# Side-chain replacements in a minibinder against a DUF1059 domain-containing protein

The target is a bacterial DUF1059 domain-containing protein.

Target sequence: MKQNELGLKNGKWLIANCGNYPSESNCKVVLMAPDNQREDLLDAVVDHAVKCHGHANNRELRNEISKMLETMIVS

Starting binder sequence: SSFFYGNIKQILLVILPKDENGKNKYIVRIYPEGENPKEATLDAKQFQQFLNLVHDQEILQKESEKLSKDEVAKRAEEIIKKHGVDFEFKELN

Predicted structure:
Amino acid sequence: MKQNELGLKNGKWLIANCGNYPSESNCKVVLMAPDNQREDLLDAVVDHAVKCHGHANNRELRNEISKMLETMIVS
Amino acid sequence: SSFFYGNIKQILLVILPKDENGKNKYIVRIYPEGENPKEATLDAKQFQQFLNLVHDQEILQKESEKLSKDEVAKRAEEIIKKHGVDFEFKELN
Repeated sequence: MKQNELGLKNGKWLIANCGNYPSESNCKVVLMAPDNQREDLLDAVVDHAVKCHGHANNRELRNEISKMLETMIVS
Repeated sequence: SSFFYGNIKQILLVILPKDENGKNKYIVRIYPEGENPKEATLDAKQFQQFLNLVHDQEILQKESEKLSKDEVAKRAEEIIKKHGVDFEFKELN
């Protein structure tokens, strides 16, 4: 639904819902990117988590965020 | 921007596929409670400005429980000016 309203290109997309992160259930930020731009998405999500939620900017944070990414197919 | 004057249900940030020159474009869509969604298409600099702004907006939203609407509006304008926001959101629908 949301992806169709935005006119997203067909293909595989990654979704990071910040409110799904255990300590951030009140966060209302959702980030998306094409599957082939995974690193750009992780950079943005890490930046948001560090700046807005006070997480430490380290490999563990990035790894945890990577594990929470969801996949959506737009067609 | 009116997205600072009330509760925000959701903020959606979309990194669009790179264009033929390797440049990204970004969509920011805001879903305010009780209002139509608002949207902007941003370049990389503007997207970074918005990411920095989100932190201050989240703080303001938490503090707004103890503030009047006039105080919230004043703080929102300060946040926009602080981050040098040079783009406008359009209302959808």

No experiment stands behind the structures or binding outcomes described here; all are computed predictions.

## Q61L

Binder Q61, in the first helix, only grazes target K28. After Q61L, the binder is predicted to bind much as before. Leucine makes the same marginal contact, which suggests that the amide contributes little. Elsewhere, binder Y5 gains hydrogen bonds and packing with target K28, to no evident benefit. The starting design remains the running best.

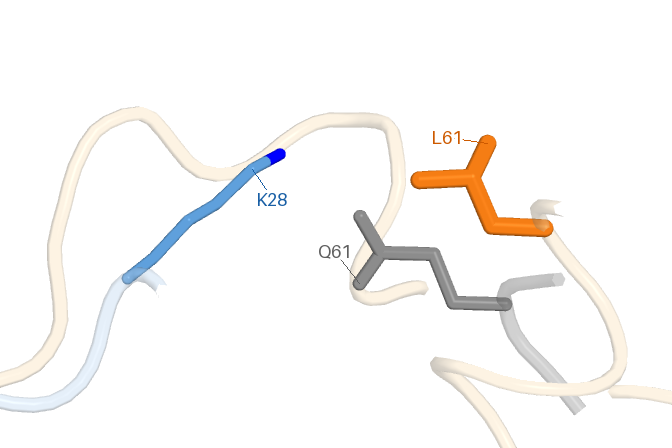
Q61L beside target K28, with the old side chain in gray, the new one in orange and the target in blue. These views use one predicted model apiece and draw its polar contacts as dashes; the text counts only contacts that most of the models share.

## I11P

Binder I11, in the first strand, forms main-chain hydrogen bonds with target K28 and V30 and rests against target V29. Proline here is predicted to hurt binding severely, and the replacement is dropped.

P11 lies against target K28, but the hydrogen bonds and the V29 contact are gone. Binder L12, V14 and I15 also lose some packing. Proline has no amide hydrogen to donate and constrains the backbone, so it probably disrupts the pairing of binder and target strands.

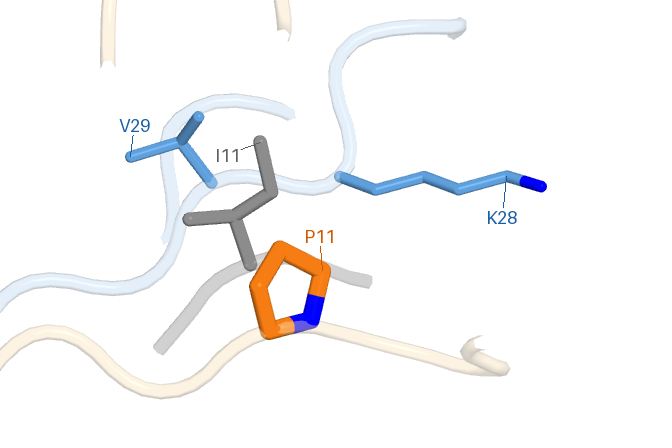
I11P with target K28 and V29.

## I11D

Aspartate now replaces the same isoleucine, which pairs with the target strand and covers target V29. The I11D variant is expected to show far weaker binding than the running best, and it is set aside.

D11 merely brushes target K28. The main-chain bonds at this position disappear even though aspartate is chemically able to form them, and binder Q10, L12 and V14 lose contacts too. A likely cause is that a carboxylate is costly to bury beside valine, and aspartate also favors strands much less than isoleucine does.

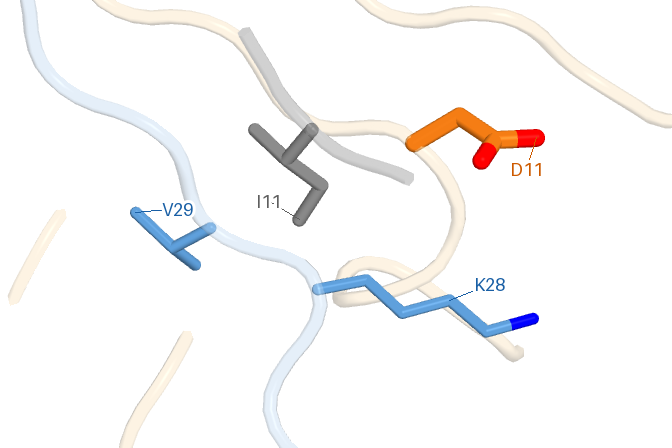
I11D with target K28 and V29.

## L13E

Binder L13 continues the strand pairing through main-chain bonds to target V30 and M32, while its side chain meets target V29 and L31. L13E makes little difference to predicted binding and is not carried forward.

Glutamate gives up the side-chain packing but retains the backbone bonds, and binder Y5 again engages target K28. The pairing may matter more here than the packing that leucine supplies.

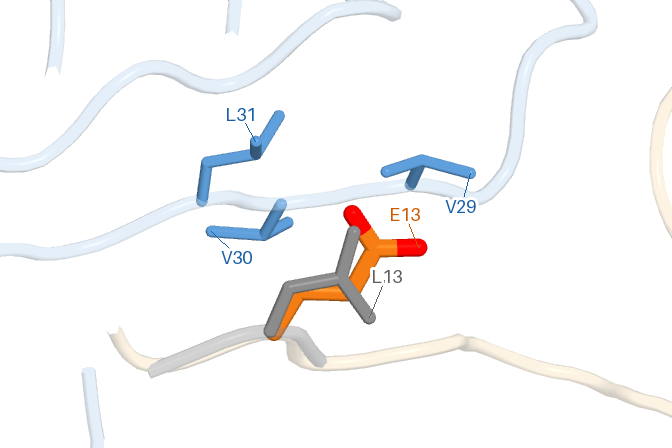
L13E with target V29, V30 and L31.

## L16F

At the end of the first strand, binder L16 makes only glancing contact with target L8 and Q37. After L16F, the binder is predicted to bind more loosely, so leucine stays.

The F16 backbone hydrogen-bonds to target Q37, as does binder N24, and binder Y5 gains contacts with target K28. These additions do not explain the decline. One possibility is that the site accommodates a rigid aromatic ring poorly.

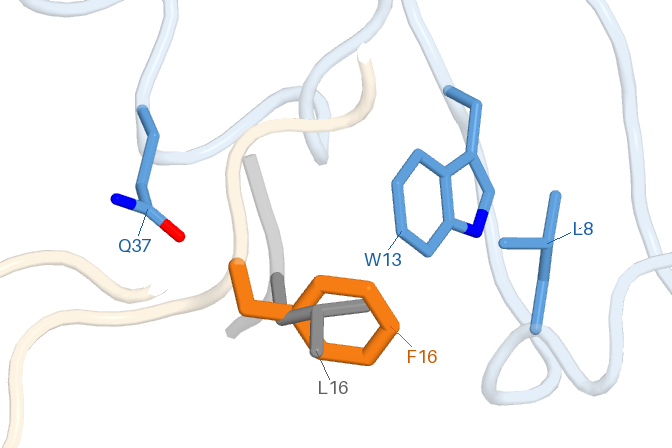
L16F with target L8, W13 and Q37.

## L13F

Consider phenylalanine in place of binder L13, whose side chain lies against target V29 and L31. It is predicted to help binding, and L13F becomes the running best.

F13 keeps both the nonpolar partners and the main-chain bonds to target V30 and M32. Binder I11 loses its contact with target V29, while binder Y5 engages target K28. Because the Y5 contacts also appear in variants that bring no gain, the likelier explanation is that the larger ring covers the nonpolar patch more fully than leucine.

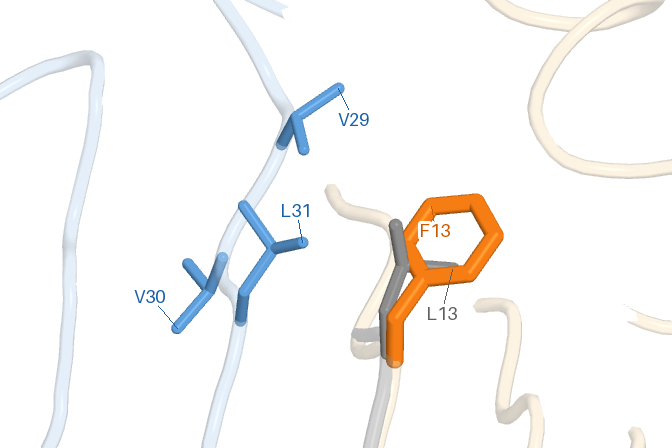
L13F with target V29, V30 and L31.

## K69D

Binder K69 sits in the second helix and has no persistent contact with the target. The K69D variant is expected to bind on par with the running best. Aspartate makes no lasting contact either, so the charge reversal seems too remote to matter. It is not retained.

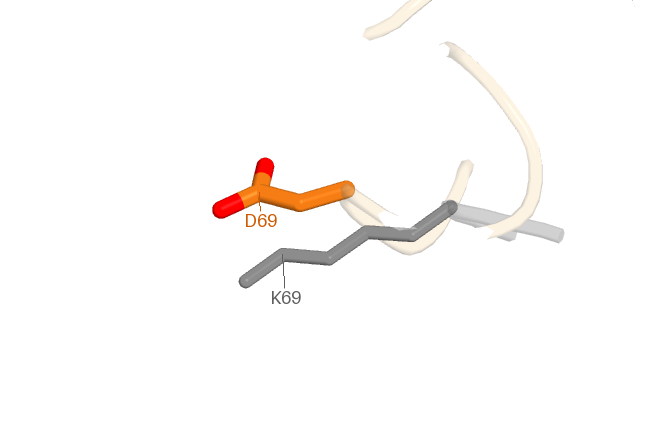
K69D, with no target residue near enough to be drawn.

## L51M

In the running best, binder L51 of the first helix has no consistent partner on the target. L51M leaves predicted binding about the same and is not adopted.

Methionine reaches target L31, while binder N24 and Y31 gain hydrogen bonds to target Q37 and E5, respectively. The position appears to accept another nonpolar side chain, although the added contacts bring no predicted advantage.

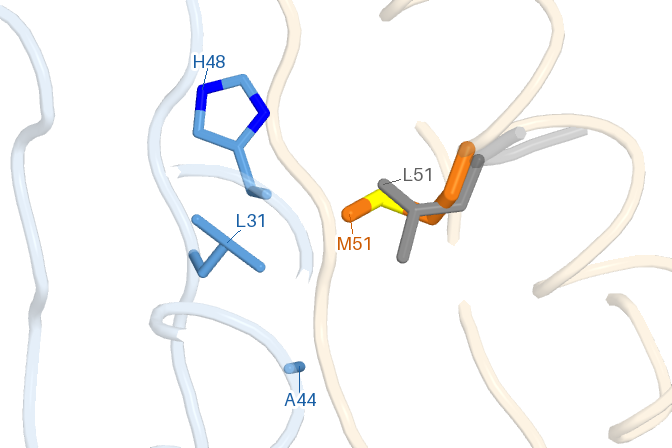
L51M with target L31, A44 and H48.

## N52D

Binder N52, also in the first helix, hydrogen-bonds to target K51. After N52D, the binder is expected to bind as before, and asparagine stays.

D52 forms a salt bridge with target K51 but also brings its negative charge close to target D47. Attraction and repulsion may roughly cancel. Farther away, binder P17 gains a contact with target K9.

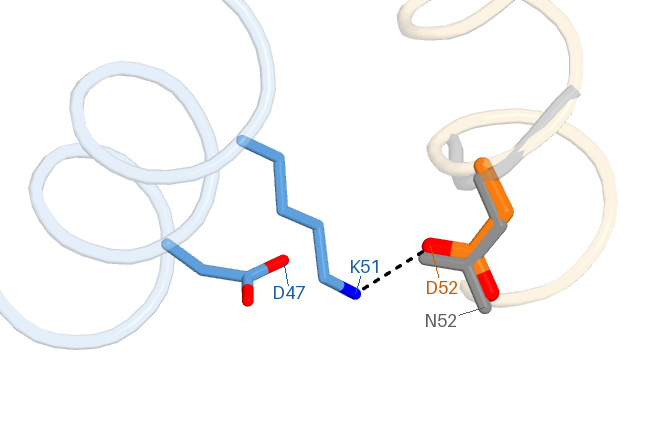
N52D with target D47 and K51.

## E58D

Next comes a shortening of binder E58, a helix residue that leans on target C27 and C52. E58D is not expected to change binding appreciably, and the running best stands.

Aspartate no longer holds any steady contact. Binder I15 gains packing with target L41 and A44, and binder P17 shifts from target P34 to Q37. Meanwhile, binder K18 loses its bond to target Q37, and binder H55 its contact with target K51. These gains and losses may offset one another.

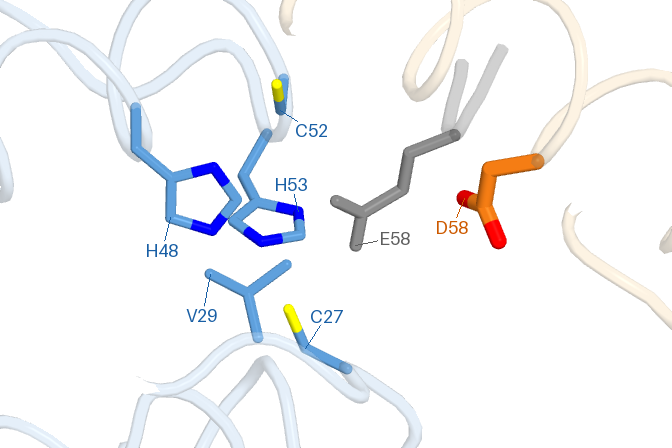
E58D with target C27, V29, H48, C52 and H53.

## K9R

Binder K9, at the start of the first strand, just skims target K28. The K9R variant is predicted to match the running best in binding. Arginine preserves both the positive charge and the faint contact, which plausibly explains the lack of effect. Lysine is kept.

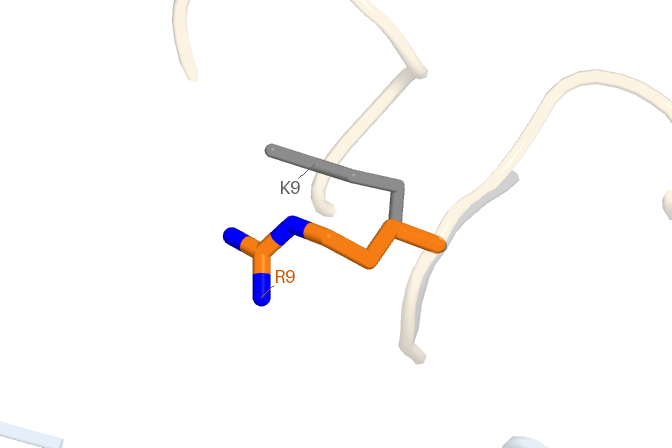
K9R, with no target residue close enough to appear.

## L12I

Binder L12 nestles among target L6, V30 and M32. L12I makes no real difference to computed binding and is not carried forward.

Isoleucine retains target V30 and M32 and meets target M1 in place of L6, while binder R29 gains contact with target E5. This nonpolar surface seems to accept either isomer.

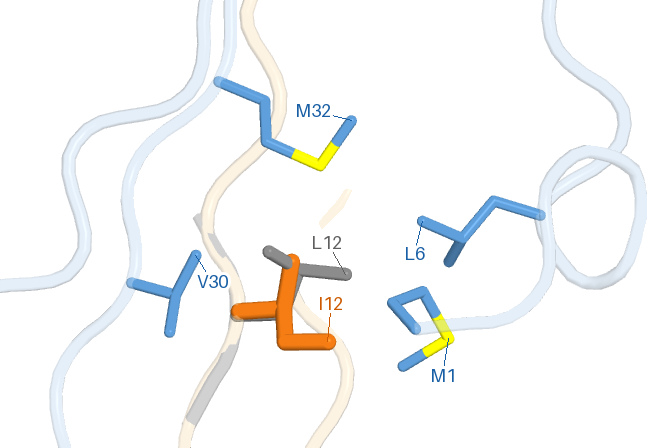
L12I with target M1, L6, V30 and M32.

## G6D

Binder G6 lies in a loop, at the limit of contact with target K28. After G6D, the binder is expected to bind as it did, so glycine remains. Despite the opposite charges, aspartate forms no salt bridge with that lysine and still only grazes it. The carboxylate may simply remain in solvent.

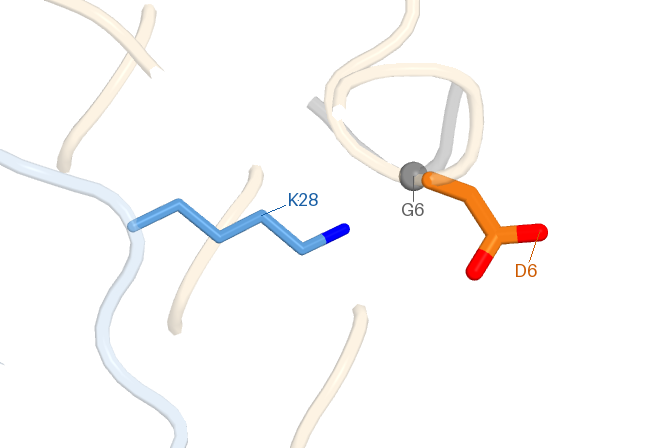
G6D with target K28.

## H55S

Binder H55, in the first helix, hydrogen-bonds to target H48 and presses against target H48, K51 and C52. Serine in its place is predicted to help binding, and H55S joins L13F in the running best.

S55 keeps a hydrogen bond to target H48 and the contact with C52, while giving up the packing against H48 and K51. A small hydroxyl side chain may provide the polar interaction with less crowding than an imidazole ring, letting the helix sit more comfortably.

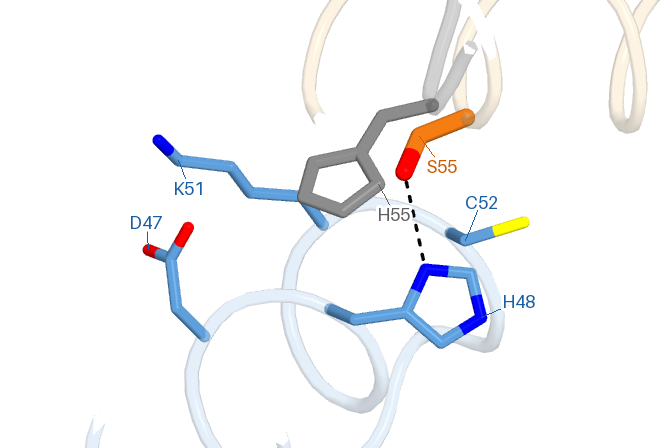
H55S with target D47, H48, K51 and C52.

## L16Y

In the running best, binder L16 hydrogen-bonds through its backbone to target Q37. The L16Y variant is predicted to show far weaker binding, and it is discarded.

Tyrosine lies against target L8 and loses the bond to Q37, and binder Y5 lets go of target K28. New contacts from binder N24 to target Q37, and from binder L51 to target L31 and A44, apparently fail to compensate. Together with L16F, this suggests that an aromatic ring here disturbs the way the binder sits on the target.

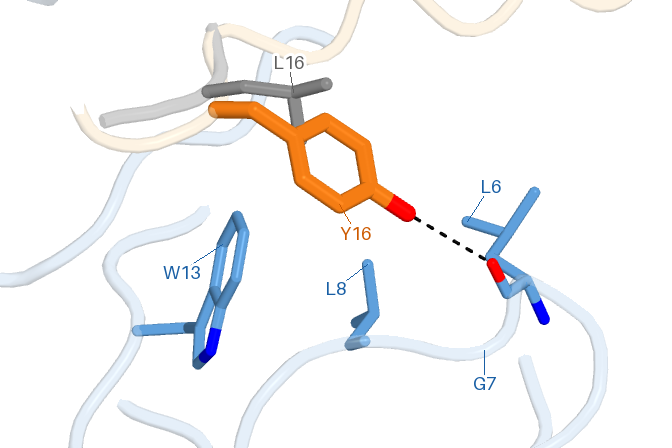
L16Y with target L6, G7, L8 and W13.

## L51N

Binder L51 now rests against target H48 in the running best. L51N is expected to impair binding, so leucine is retained.

Asparagine keeps that contact and adds hydrogen bonds to target D47 and H48. Binder I11, I15 and N24 also gain contacts, but binder Y5 loses its hold on target K28. Since methionine is tolerated here, albeit before H55S, the position may prefer a nonpolar side chain. The new hydrogen bonds may not repay the cost of stripping water from an amide.

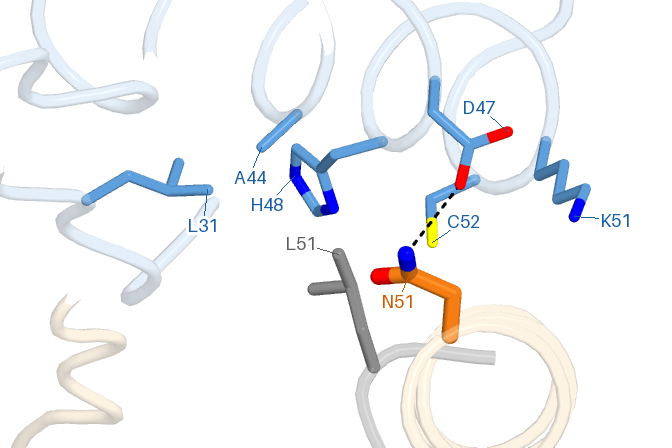
L51N with target L31, A44, D47, H48, K51 and C52.

## The design with L13F and H55S

The best design overall carries L13F and H55S. It is predicted to bind far better than the starting design, and its interface is modelled with confidence.

Final binder sequence: SSFFYGNIKQILFVILPKDENGKNKYIVRIYPEGENPKEATLDAKQFQQFLNLVSDQEILQKESEKLSKDEVAKRAEEIIKKHGVDFEFKELN

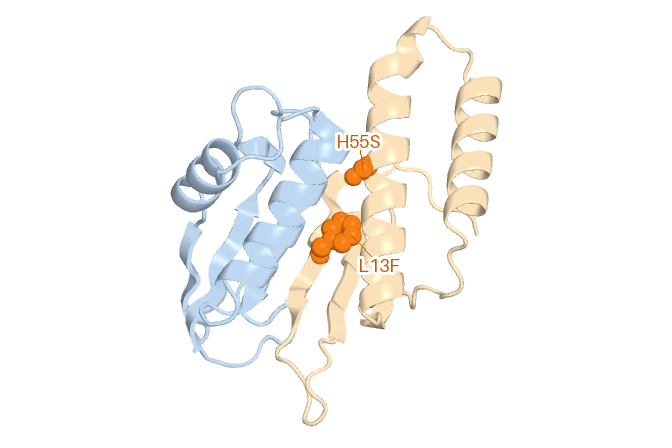
The whole final complex, with the target in pale blue, the binder in pale orange and the side chains changed by L13F and H55S as orange spheres.

## What this target wants from a binder

The predictions favor a binder strand whose backbone, at positions 11, 13 and 15, pairs with target K28, V30 and M32. Binder position 11 suits a nonpolar strand former such as isoleucine. At position 13, phenylalanine over target V29 and L31 does best among the residues tried. Nonpolar side chains at binder positions 12 and 14 cover the surface around target M32, with leucine and isoleucine serving about equally at 12.

The binder's first helix supplies the other main contact surface, along target D47, H48, K51 and C52. Here the predictions favor a small hydrogen-bonding serine at binder position 55 and a nonpolar leucine or methionine at 51.

They disfavor proline or aspartate at binder position 11, aromatic rings at 16 and asparagine at 51. The replacements tried at binder positions 6, 9, 52, 58, 61 and 69 offer little either way. An added hydrogen bond or salt bridge does not by itself improve predicted binding, which appears to depend more on intact strand pairing and on side chains sized to their sites.